Nanobody design against a DUF4326 domain-containing protein

Target, a DUF4326 domain-containing protein: MCRVLNARIVGKAPAPGRVYVGRPSKWGNPFVIGRDGSRAEVIAKYRAWLSSQPELLDALDELRGRDLVCWCAPHACHGDVLIELANRP

Starting nanobody, numbered sequentially along the chain: QVQLAESGGGLVQAGGSLRLSCAASGRTSSLSSMGWFRQAPGKERDFVAGIVFRIDLIYYADSVKGRFTITRDNYKNTLYLQMDSLKPEDTAVYYCKGTTRNEYTGTRTYVWGQGTLVTVSS

All structures and outcomes here are computational predictions, not experimental measurements.

The first candidate is S33Q in the nanobody's CDR1, where serine hydrogen-bonds to target D58. It scores far below the starting design, which remains the template. No reliable bound arrangement emerges, possibly because glutamine is too long for the space beside D58.

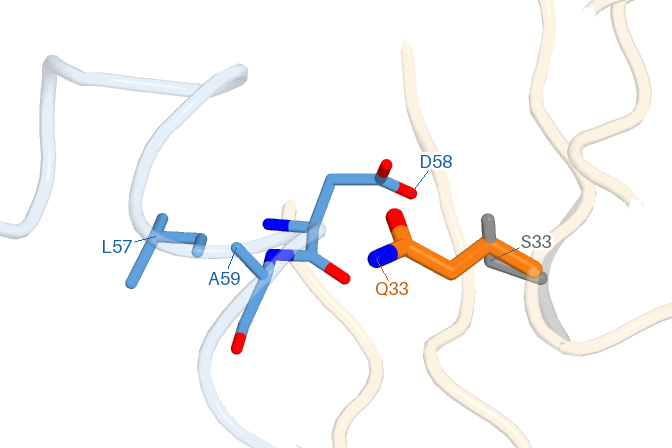
S33Q overlaid on the earlier pose near target L57, D58 and A59, with the old side chain gray, the new one orange and target residues blue. Each close-up shows one of several predicted models, with close polar atoms joined by dashes; the description keeps to bonds found in a majority of the models.

R108Y replaces a CDR3 arginine that forms salt bridges with target D58 and E62 and hydrogen-bonds to the D58 backbone. The calculation strongly disfavors it, and the swap is dropped. The model cannot place this nanobody with confidence; a neutral ring is probably a poor substitute for a positive charge between acidic residues.

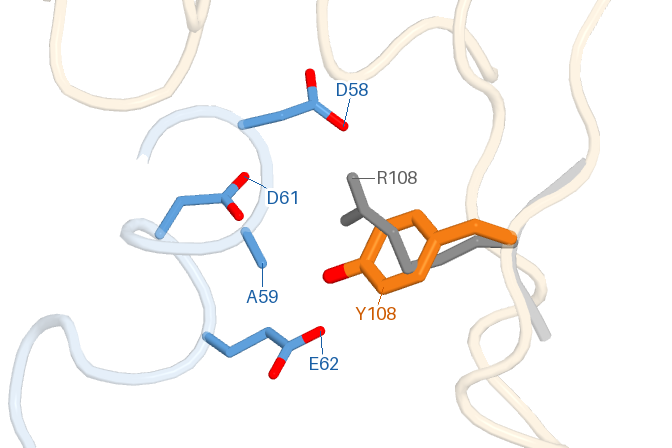
R108Y overlaid on the earlier pose, with target D58, A59, D61 and E62.

The next candidate combines R108K, at that same arginine, with V52N in CDR2, where valine rests against target D58 and D61. It is predicted to bind more tightly and becomes the template. N52 hydrogen-bonds to target D61 and the backbone of target L57 and D58, while K108 keeps the salt bridges. Elsewhere, binder R101 pairs with target D61, the binder D56 backbone bonds to target R88, and binder R54 no longer sits near the like-charged target R64, though binder Y59 loses its bond to the target P54 backbone. Asparagine plausibly suits this polar spot better than valine, but neither swap can be credited alone.

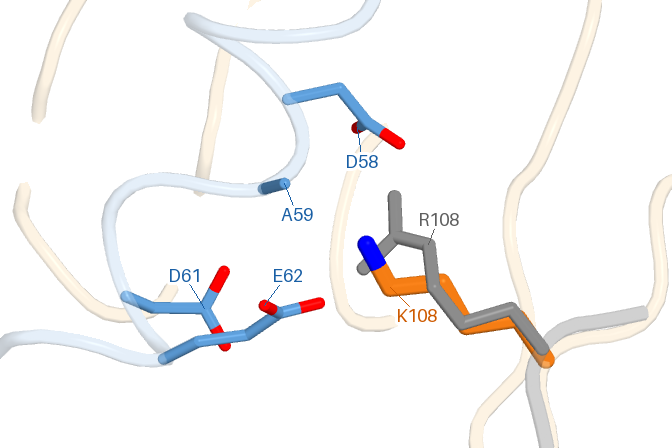
R108K beside target D58, A59, D61 and E62.

R54H changes a CDR2 arginine that lies against target D61. This candidate scores below the template and is set aside. Histidine still touches D61, but being shorter and mostly neutral, it may complement the acid less well.

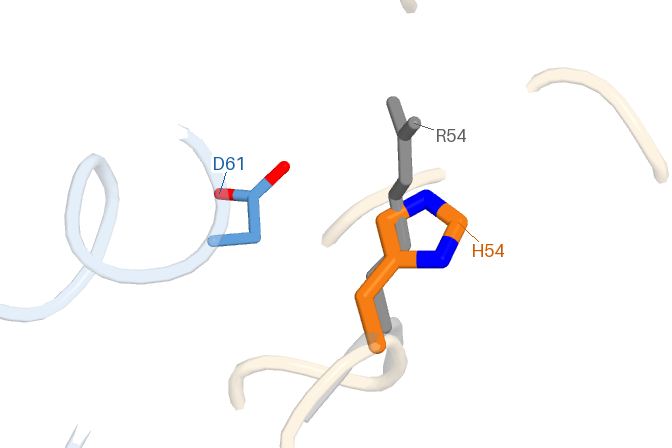
R54H next to target D61.

D56R reverses the charge of a CDR2 residue whose backbone hydrogen-bonds to target R88. The swap is predicted to boost binding and joins the template. The backbone bond is unchanged, so the contacts do not explain the gain. One possibility is that a positive charge better suits a target surface rich in acids.

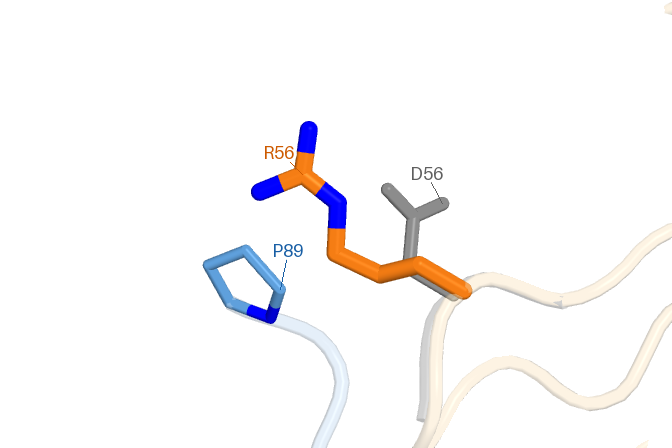
D56R near target P89.

S33R puts arginine in place of the binder serine that bonds to target D58. Predicted binding is much weaker, so serine stays. As with glutamine, no dependable pose is found, suggesting that size matters here even when the charge is complementary.

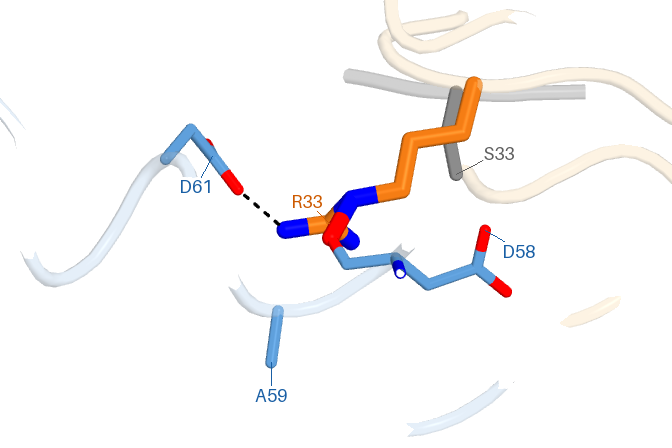
S33R with target D58, A59 and D61.

N52K alters the binder asparagine that bonds to target D61 and the backbone of target L57 and D58. It falls far below the template and is not kept. The complex is too uncertain to interpret, but lysine likely cannot reproduce the close hydrogen bonding of a short amide, which both donates and accepts.

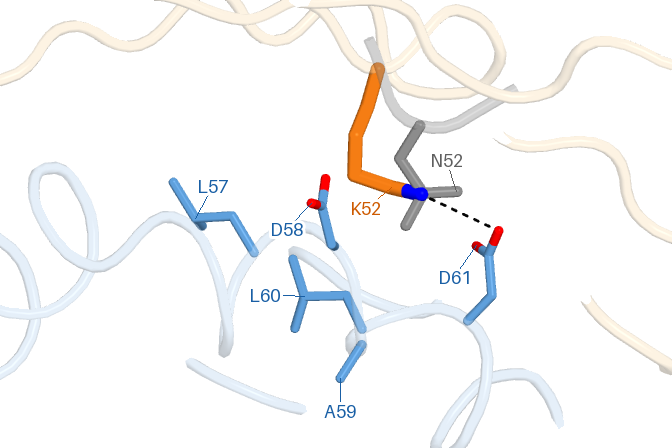
N52K amid target L57, D58, A59, L60 and D61.

R54K exchanges the binder arginine lying against target D61 for lysine. The candidate scores about level with the template, which keeps R54. Lysine makes the same contact, and the comparison with histidine suggests that either long, positive side chain will serve.

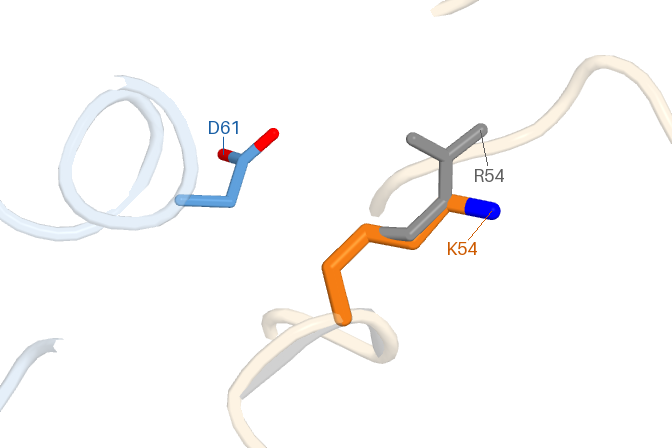
R54K beside target D61.

N52W brings a large ring to the binder position that hydrogen-bonds with target L57, D58 and D61. It is strongly disfavored by the calculation, and N52 is retained. Tryptophan leans on target P54 and L57 and bonds to D58, but the asparagine's network is gone. Binder I55 loses touch with target D61 and A86, while binder R54 gains a salt bridge to D61 yet approaches the positive target R64. The bulk appears to push CDR2 out of position.

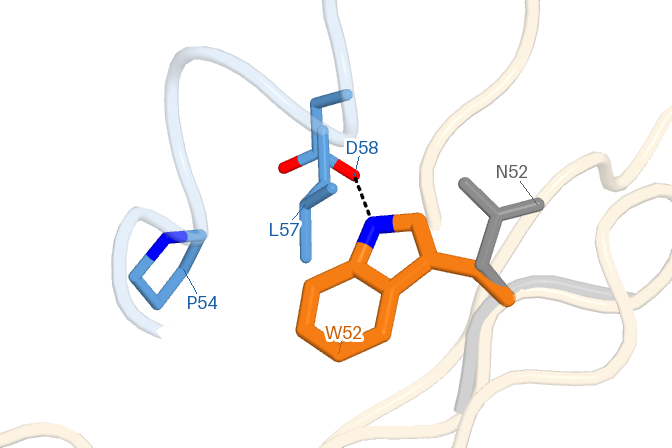
N52W with target P54, L57 and D58, the old binder overlaid on the new pose.

Y110P replaces a CDR3 tyrosine that only grazes target D58. Predicted binding is essentially unchanged, and the template stands. Proline makes no lasting contact. Binder R54 gains a salt bridge to target D61 and binder I55 meets target R64, while binder T99, R101 and K108 lose links to target D58, D61 and E62, respectively. These shifts may roughly cancel.

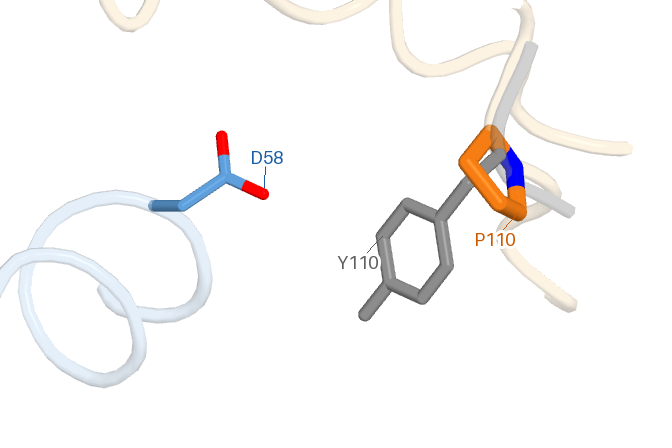
Y110P near target D58.

T99G removes a CDR3 side chain that hydrogen-bonds to target D58. This candidate scores above the template and takes its place. Glycine has no stable contact of its own, but binder Y110 now hydrogen-bonds to D58, and binder K108 favors a salt bridge with D58 over one with target E62. The extra room or flexibility may let these neighbors settle around the aspartate.

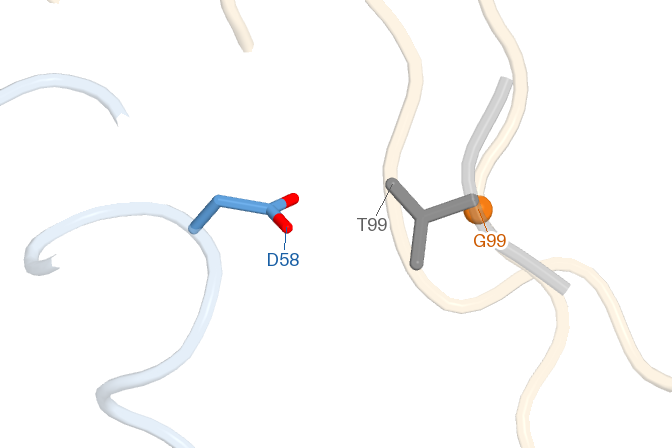
T99G near target D58.

Y59K changes a CDR2 tyrosine that covers target P54 and L57 and bonds to the target D58 backbone. The swap is predicted to diminish binding and is discarded. Lysine still touches target L57 and reaches the backbone of target S51, but gives up the other contacts, and binder N52 loses its bond to the L57 backbone. New contacts from binder S32 to target D61, and from binder F37 and K97 to target E55, do not compensate. The nonpolar patch probably prefers a broad ring.

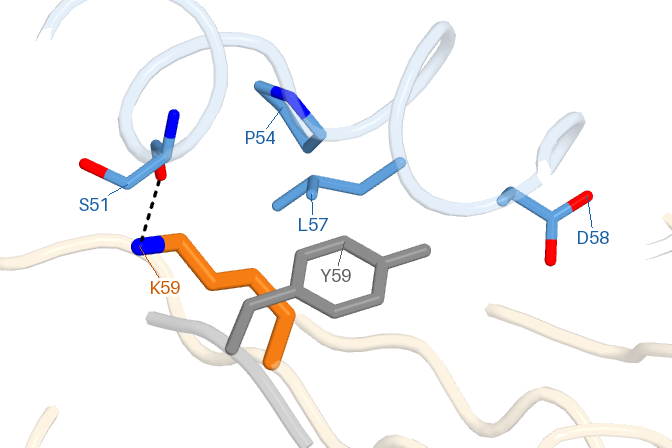
Y59K with target S51, P54, L57 and D58.

S33R is tried again, now alongside G99, with the binder serine still bonded to target D58. It scores far below the template, which is left as it is. This time arginine is modelled in salt bridges with target D58 and D61. However, binder Y59 and K108 lose their bonds to D58, and K108 turns to target E62. The long side chain seems to displace better-placed partners.

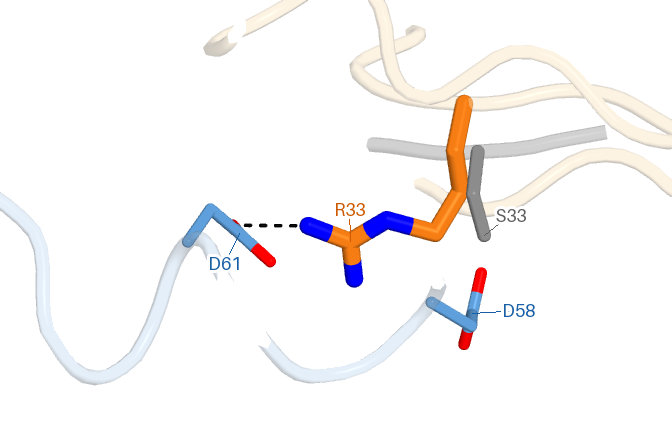
S33R beside target D58 and D61.

R56K swaps a binder arginine that now hydrogen-bonds to the target P89 backbone as well as holding target R88 through its own backbone. The calculation shows no clear preference, so R56 remains. Lysine preserves these bonds and also rests against P89, consistent with positive charge mattering more than the exact side chain.

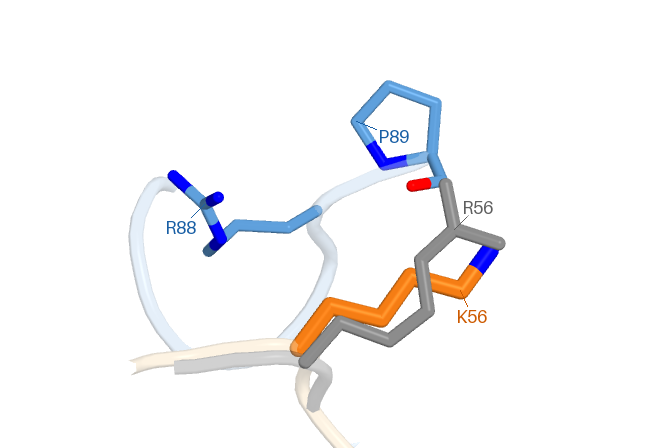
R56K by target R88 and P89.

R101Q neutralizes a CDR3 arginine that forms salt bridges with target D61 and E62. The candidate is predicted to bind more weakly and is not carried forward. Glutamine bonds only to the D61 backbone. Binder S32 and K108 pick up contacts with D61, and the binder T105 backbone bonds to target R66, but these apparently cannot replace the charge pairing.

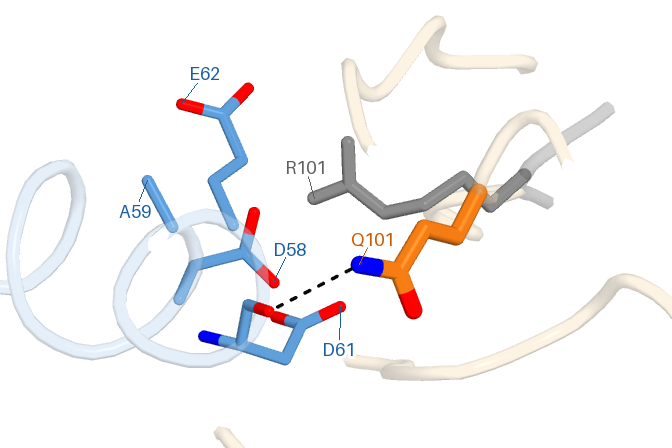
R101Q with target D58, A59, D61 and E62.

R54K returns on the current template, where the binder arginine both touches target D61 and forms a salt bridge with it. The two designs score about the same, and R54 stays. Lysine keeps the contact without the bridge, suggesting that this particular bridge adds little.

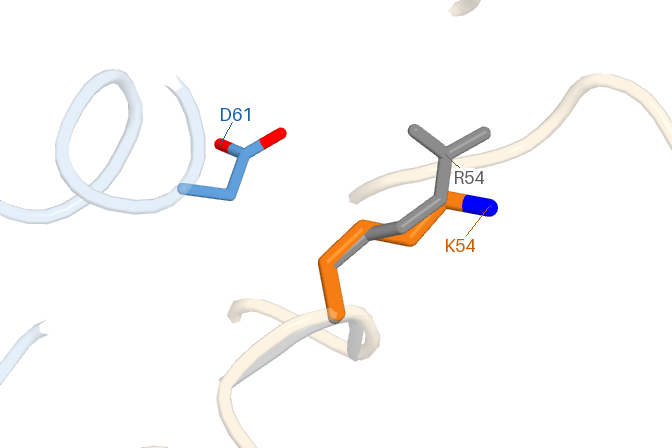
R54K next to target D61.

Another candidate pairs S33R, at the binder serine bonded to target D58, with I55W in CDR2, where isoleucine nestles against target L60, D61 and A86 and its backbone bonds to target R88. The pair is heavily disfavored, and neither swap is adopted. No trustworthy pose results. Since S33R alone already carries a large penalty, the effect of tryptophan is unknown.

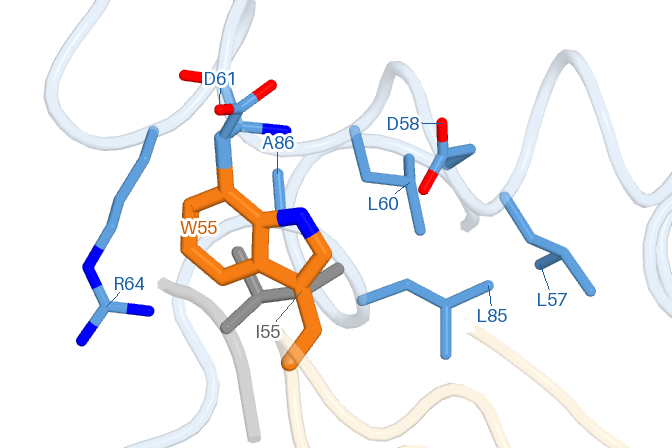
I55W with target L57, D58, L60, D61, R64, L85 and A86.

The best design carries V52N, D56R, T99G and R108K. It scores far above the start, and its interface is modelled with confidence.

Final nanobody: QVQLAESGGGLVQAGGSLRLSCAASGRTSSLSSMGWFRQAPGKERDFVAGINFRIRLIYYADSVKGRFTITRDNYKNTLYLQMDSLKPEDTAVYYCKGGTRNEYTGTKTYVWGQGTLVTVSS

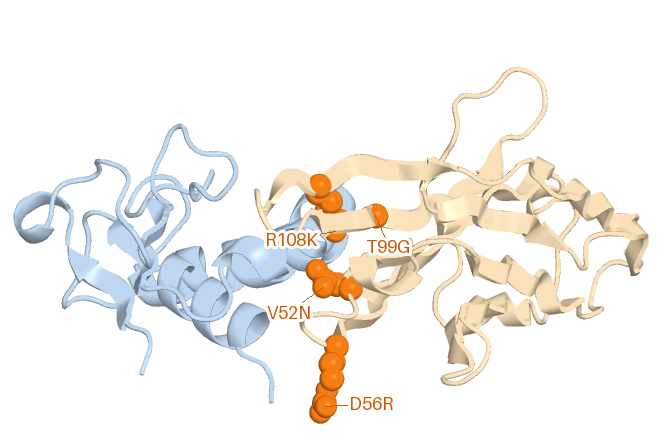
The final complex, with the target pale blue, the binder pale orange and side chains that differ from the start as orange spheres.

The predictions favor a binder that surrounds the target's acidic D58, D61 and E62 with short hydrogen-bonding groups close in and long positive side chains nearby. On the binder, that means serine at 33, asparagine at 52, arginine at 101, and lysine or arginine at 54, 56 and 108. Glycine at 99 is favored, apparently leaving room for Y110 to reach target D58. Nonpolar contacts complete the site: binder F47, L57 and Y59 cover target P54 and L57, and binder I55 sits against target L60 and A86.

The calculations argue against long or bulky residues at binder positions 33 and 52, even positive ones, against losing the positive charge at 54, 56, 101 or 108, and against trading the Y59 ring for lysine. An added salt bridge is not favored when it comes at the cost of the hydrogen bonds around target D58.